Mutating a minibinder against a Staphylococcus GNAT family acetyltransferase

The starting design is a 63-residue minibinder that rests three helices and an acidic, glycine-rich tail against its target, a GNAT family acetyltransferase from Staphylococcus. Every structure and every effect on binding described here comes from computation, not from an experiment.

Target sequence: MHFKKATIEDVAIIHKLMMDAFAEYANVKVPSTALLEKEDDIRKSFLHHKEEAIIAYDADKPVGMLRFKINNQALSFHRVSIDSKVQGRGIGKQLLNYLEYHSYQNGITELVCKVRMNVTKNMKFYSDLGYVISDKKILTKPNNQLLELATMTKLLN

Starting binder sequence: DVIAAMREFVRRASERISYFDALRAAYELWEELIRRAPDRRAAERLEEAFREFFNEDGDDGPG

A model of the two together, with the target as the first chain:
């Protein structure tokens, strides 16, 4: 398993991994807006909004990614995507462990993500990695469905 | 307010089509509004509103 900081030429790989990983959220009460993003939107975010990404490879095959932004000493990440055919093999843990190592080496003191509170497997995944809930909010979506989001944070020493 | 207008657009559209399809229609409409913005500052304001409207859905980690 090796990890690579994405370049602009990796946008298609990132988009494909994201669409595969988030497909399960197309038919839920509050669909994921990841499913609406286009390659060009990701490219613009890299070029104009200081977004970056890390890609995990199993040999030559991209099997995971996450997107992130750095603000001061905090790194916020989102769209954690693992190839559905290899989920349950600890790839997500390895990706997040690499993110921690890389972040620490670059002077980052905290990692931040937002998690849907009703997706208990994801809440547990981050909790097992040492993330704690630092904030909660309830969003009312245009279809009047409620979305409960936890901000989960890990402090790096 | 453009965010309030877009929320109402999605709400009304979702009475006729699926909520996901209403969100897709809103996404495409917003892209067109940005493309047709009269100047760079107007486009930037629309892009900021677009991100606010579409980025509050949470990230899901791997299983």
């Amino acid at each position: 398993m090796h990890f690579k900081k994405a370049t602009i030429e990796d946008v298609a790989i990132i988009h494909k991994l994201m669409m595969d990983a988030f497909a399960e959220y197309a038919n839920v009460k509050v669909p994921s807006t990841a499913l609406l993003e286009k390659e060009d939107d990701i490219r613009k975010s890299f070029l104009h909004h200081k977004e970056e990404a890390i890609i995990a490879y199993d040999a030559d095959k991209p099997v995971g990614m996450l997107r992130f932004k750095i603000n001061n000493q905090a790194l916020s990440f989102h769209r954690v995507s693992i190839d559905s055919k290899v989920q349950g093999r600890g790839i997500g843990k390895q990706l997040l462990n690499y993110l921690e190592y890389h972040s620490y080496q670059n002077g980052i003191t905290e990692l931040v993500c937002k998690v849907r509170m009703n997706v208990t497997k994801n809440m547990k995944f981050y909790s097992d990695l040492g993330y704690v809930i630092s904030d909660k909010k309830i969003l009312t979506k245009p279809n009047n469905q409620l979305l409960e989001l936890a901000t989960m944070t890990k402090l790096l020493n | 307010d453009v965010i309030a207008a877009m929320r109402e657009f999605v709400r009304r559209a979702s009475e006729r089509i699926s909520y996901f399809d209403a969100l897709r229609a809103a996404y495409e409409l917003w892209e067109e509004l940005i493309r047709r913005a009269p100047d760079r500052r107007a486009a930037e304001r629309l892009e900021e509103a677009f991100r606010e409207f579409f980025n509050e859905d949470g990230d899901d980690g791997p299983g």

Binder residues R7 and V10 (helix 1), Y19 (helix 2) and F53 (helix 3) gather around target P142. The binder's F20, R24, Y27 and F54 cover target L36, while its tail runs past target T33 toward target V80. Below, target residues are always marked as such, and all others belong to the binder. Each candidate is made from the running best and compared with it.

1. What does Y27R+D57N+D60F do to the starting design? Result: The modelled interface deteriorates. On helix 2, R27 trades tyrosine's hydrogen bond to target D41 for a salt bridge, but brings positive charge near target K38. In the tail, neutral N57 loses the salt bridge to target R79 and hydrogen bonds to target T33 and R116, while F60 finds only glancing contacts. The lost tail bonds may contribute, though no mutation is tested alone.

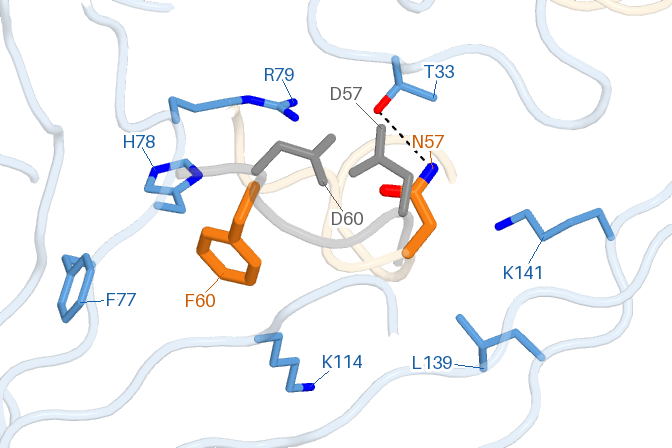
D60F and D57N near target T33, R79 and K141, with old side chains in gray, new ones in orange and target residues in blue. The close-ups each come from a single predicted structure, whose polar contacts are dashed; only those that persist from model to model count as bonds in the text.

2. How does F50K+G61S fare? Result: Predicted affinity increases, and this becomes the running best. F50 on helix 3 has no lasting partner, whereas K50 forms a salt bridge with target D41. In place of a loosely held glycine, S61 hydrogen-bonds to target A21, E24 and Q87 and pairs its backbone with target V80 and I82. Either the charge pair or the better anchored tail could explain the gain.

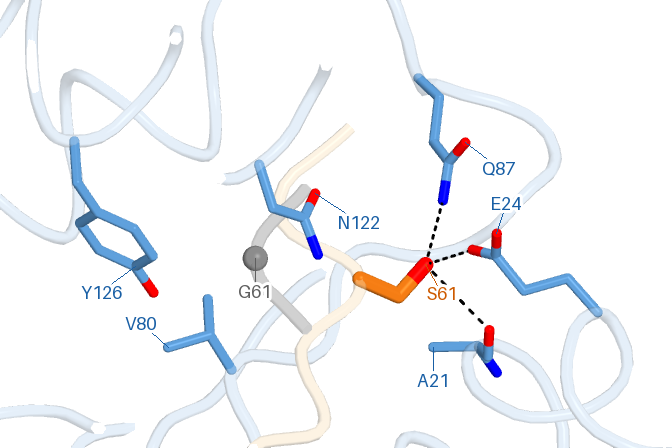
G61S with target A21, E24, V80 and Q87.

3. What follows from R24F+F54T? Result: There is a large predicted loss. On helix 2, F24 lies against target L36 as arginine does. On helix 3, T54 keeps the backbone hydrogen bond to target T33 but loses the ring's packing against target T33 and L36. Threonine is probably too small to cover this patch, although R24F may share the blame.

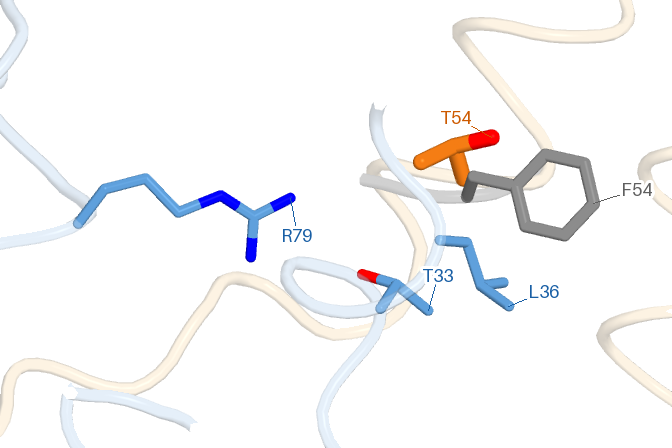
F54T beside target T33, L36 and R79.

4. How does Y19Q+R51H+D60F compare? Result: Predicted affinity decreases. In the running best, D60 hydrogen-bonds to target Y25, R79, V80, N122 and Y126, a polar network that disappears with phenylalanine. Q19 gives up contact with target N143, H51 loses the hydrogen bond to target H49, and R7 and V10 leave target P142. Several parts of the interface change together, so the cause is uncertain.

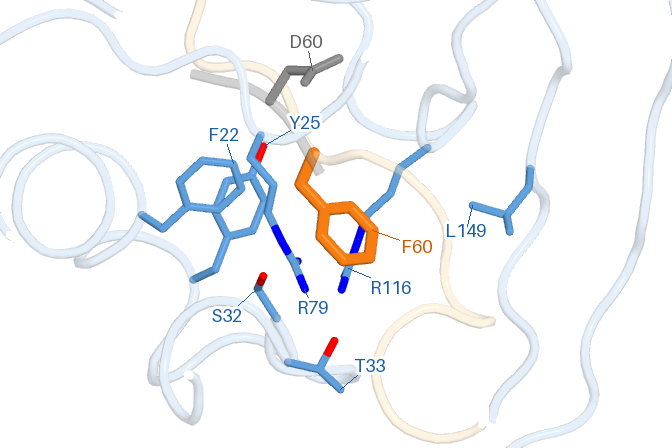
D60F among target Y25, S32, R79 and R116.

5. What is the effect of Y19W+F20L on helix 2? Result: The modelled interface deteriorates sharply. W19 retains tyrosine's partners, target P31, P142 and N143, but R7 loses its hold on target T140 and P142. L20 keeps target P31 and L35 and adds target A26, yet no longer reaches target L36, which L23 now touches. The bulkier ring at 19 may displace R7, or the nonpolar patch may need phenylalanine's broad face at 20.

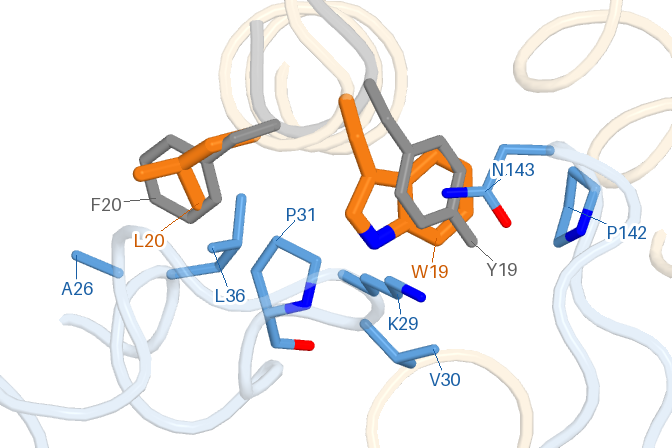
Y19W and F20L with target P31, L36, P142 and N143.

6. Where does R11Y+S61Y leave the design? Result: Predicted affinity is about the same, and the running best stays. Y61 loses serine's hydrogen bonds in the tail. On helix 1, Y11 and S14 take over from R7 and V10 against target P142, and new hydrogen bonds form elsewhere with target H49 and R79. These gains may offset the losses, or the S61 network may matter less than it appears to.

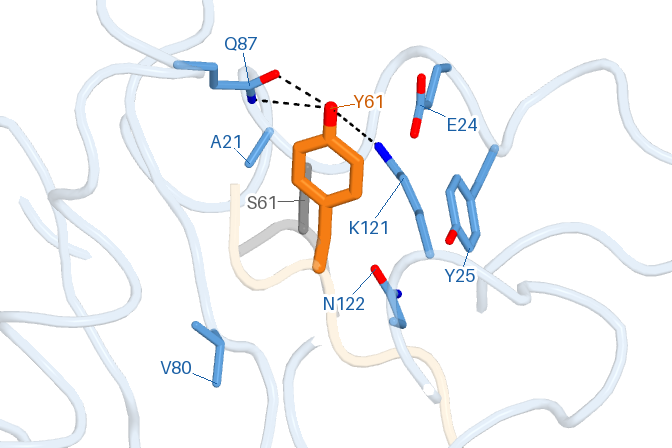
S61Y near target A21, E24, Y25 and V80.

7. What happens with E56Q+D59M in the tail? Result: The modelled interface holds roughly level, and neither mutation is kept. Position 56 only grazes the target in either form. M59 gives up salt bridges to target R79 and R116 but lies against target F22 and Y25, aromatic neighbours that suit methionine. D57 switches its salt bridge from target K141 to target R79, which may help compensate.

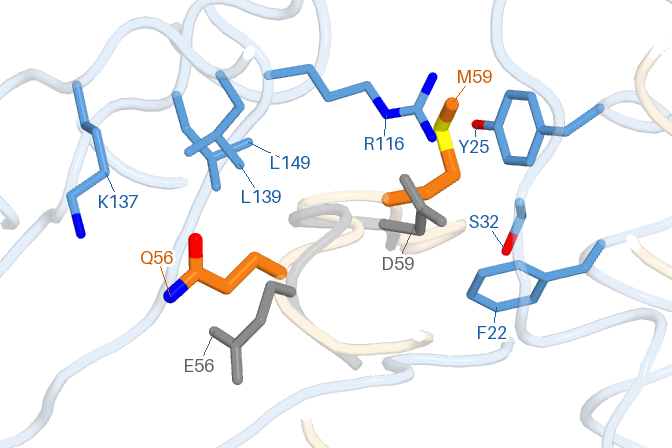
D59M and E56Q with target F22, Y25, R116 and L149.

8. How does the tail respond to G58I+D59E? Result: There is no clear predicted change, so the running best stands. I58 exchanges glycine's backbone hydrogen bond to target R116 for packing against target H78. The longer E59 keeps the salt bridge to target R116 and the hydrogen bond to target S32, and now meets target R79 through the backbone. This stretch seems to accept more than one arrangement.

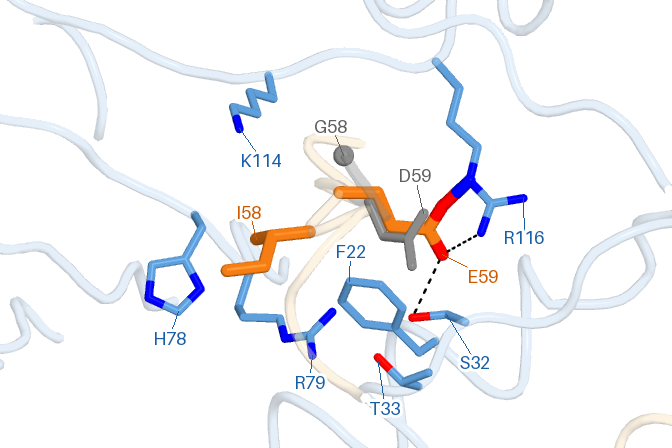
D59E and G58I beside target S32, H78, R79 and R116.

9. What comes of Y27R+E56L+D60Y? Result: The candidate shows a predicted loss. R27 loses the hydrogen bond to target D41 and sits near the like charge of target K38. Y60 preserves its backbone bonds to target Y25 and N122 but drops those to target R79, V80 and Y126. Its new contacts around target K114, and those of L56 with target H78 and R79, apparently do not make up the difference.

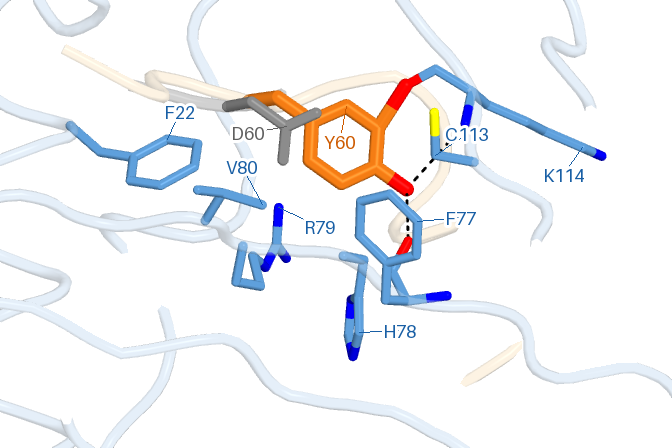
D60Y among target H78, R79, V80 and K114.

10. What does Y19G+R51S+F54Y change? Result: Predicted affinity hardly moves, and nothing is carried forward. G19 sheds most contact with target P31, P142 and N143, and S51 lets go of target H49, which E44 and E47 pick up. Y54 preserves the aromatic packing against target T33 and L36 and adds a backbone hydrogen bond to target R79. Y19 and R51 thus look dispensable, at least in this combination.

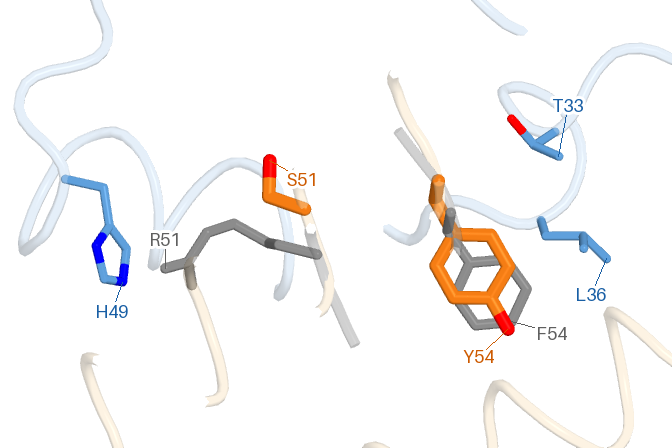
F54Y and R51S with target T33, L36 and H49.

11. How does R7N+L23A+K50E, with a mutation in each helix, turn out? Result: Predicted affinity falls steeply. The binder cannot be placed reliably on the target, so there are no new contacts to interpret. In the running best, R7 holds target T140 and P142, L23 brushes target L36, and K50 pairs with target D41. A glutamate at 50 could repel that aspartate, but this remains an inference.

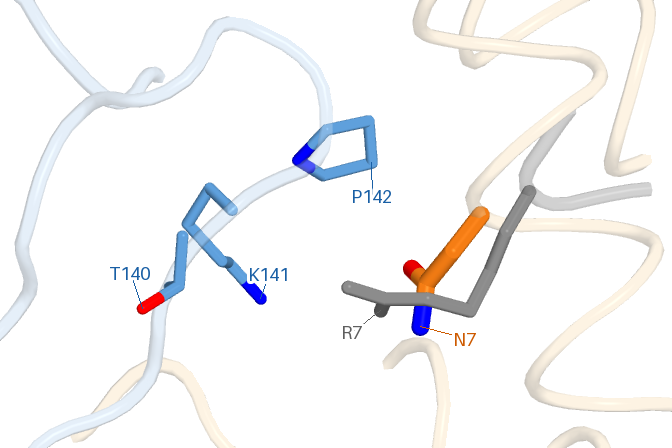
R7N with target T140, K141 and P142.

12. What does E47W+N55G+G63Q bring? Result: The modelled interface improves, and all three mutations join the running best. On helix 3, W47 replaces a salt bridge to target K44 with packing against target K44 and H49, whose aliphatic stem and ring can suit a broad indole. At the tail's end, Q63 keeps the backbone pairing with target G88 and adds a hydrogen bond to the backbone of target K121. Position 55 makes little contact before or after, and the credit cannot be divided among the three.

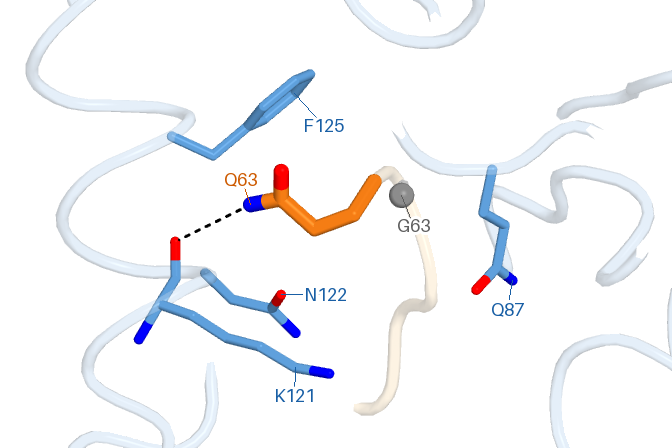
G63Q near target Q87, K121, N122 and F125.

13. Where does Y27R+W47E+S61Y lead? Result: A large predicted loss follows. E47 restores the salt bridge to target K44 at the cost of tryptophan's packing, and E48 loses its hydrogen bond to target H49. R27 pairs with target D41 but no longer lies against target K38. Y61 keeps its bonds to target E24, V80 and I82 and is tolerated in candidate 6, so suspicion falls more on the other two mutations.

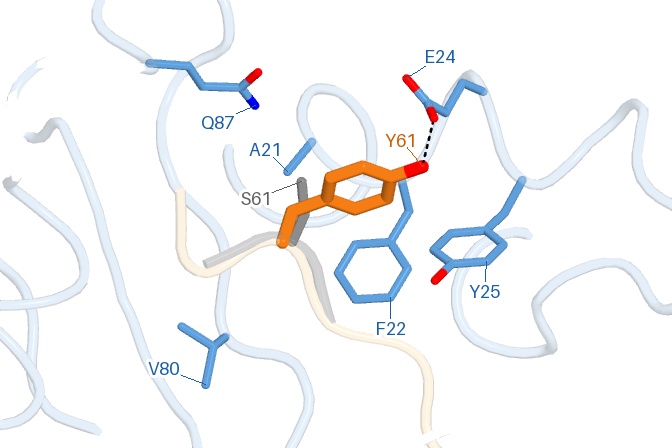
S61Y beside target A21, E24, Y25 and V80.

14. What is the outcome of Y19Q+D60E+S61M? Result: The modelled interface deteriorates greatly. E60 keeps aspartate's charge yet loses its hydrogen bonds, and M61 retains only a faint contact with target V80. Q19 keeps only target N143, while R7 releases target T140 and P142. Two longer side chains may not fit where the short polar pair sits, although the changes around target P142 could also count.

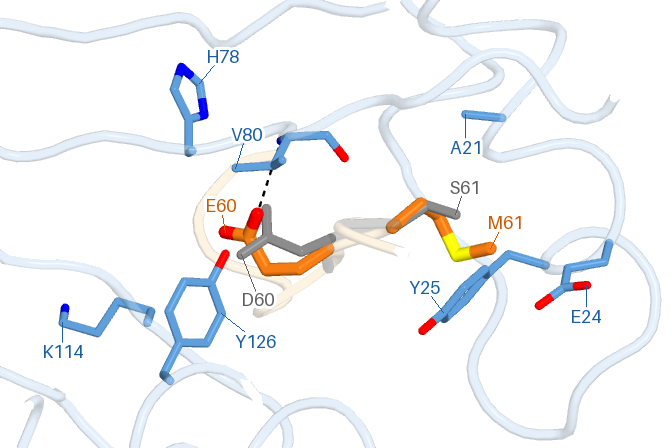
D60E and S61M among target A21, E24, Y25, V80 and Y126.

15. How does K50H+E56Y perform? Result: Predicted affinity decreases. Histidine, shorter than lysine and mostly uncharged, loses the salt bridge to target D41 and finds no stable replacement. Y56 gives up the salt bridge that E56 now makes with target K137, contacting target E51, H78 and R79 instead. Removing these charge pairs plausibly costs more than the tyrosine returns.

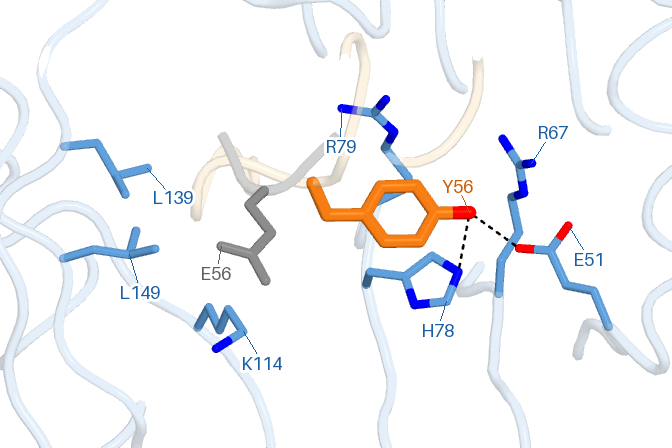
E56Y with target E51, H78 and R79.

16. What happens with Y27R+W47E+Q63G? Result: The predicted loss is large. As in candidate 13, R27 and E47 form salt bridges with target D41 and K44, respectively, while aromatic packing disappears. G63 also loses the hydrogen bonds to target G88 and K121, and P62 leaves target V80. The shared mutations suggest that these salt bridges are poor substitutes for the rings, though neither is tested alone.

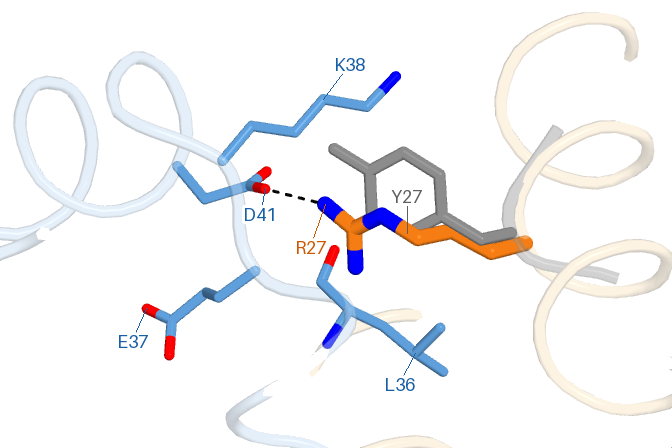
Y27R beside target L36, K38 and D41.

The best design overall is candidate 12, which carries E47W+F50K+N55G+G61S+G63Q. It shows a large predicted gain over the start, and its interface is modelled with confidence.

Final binder sequence: DVIAAMREFVRRASERISYFDALRAAYELWEELIRRAPDRRAAERLWEAKREFFGEDGDDSPQ

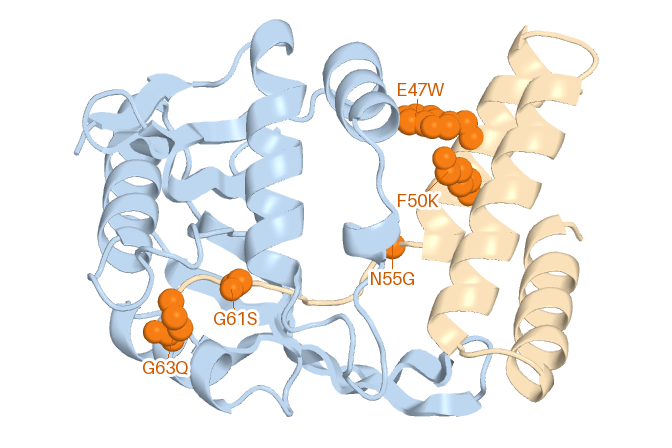
The whole final complex, with the target in pale blue, the binder in pale orange and side chains that differ from the start as orange spheres.

On the helices, the predictions favor aromatic side chains: F20, Y27 and phenylalanine or tyrosine at 54 around target L36, and W47 against target K44 and H49. They also favor a positive lysine at 50, opposite target D41. Target P142 is covered by R7, V10, Y19 and F53, though the residues covering it can vary.

In the tail, the predictions favor short polar residues that hydrogen-bond to the target, namely D57 at target T33 and D60 and S61 around target V80, along with Q63 reaching target K121. Positions 58 and 59 appear more tolerant, and 61 accepts tyrosine in one combination.

The predictions argue against arginine at 27, larger residues at 60, replacing K50, and removing the ring at 20, 47 or 54. Every candidate combines mutations, so each of these preferences is inferred from groups of changes.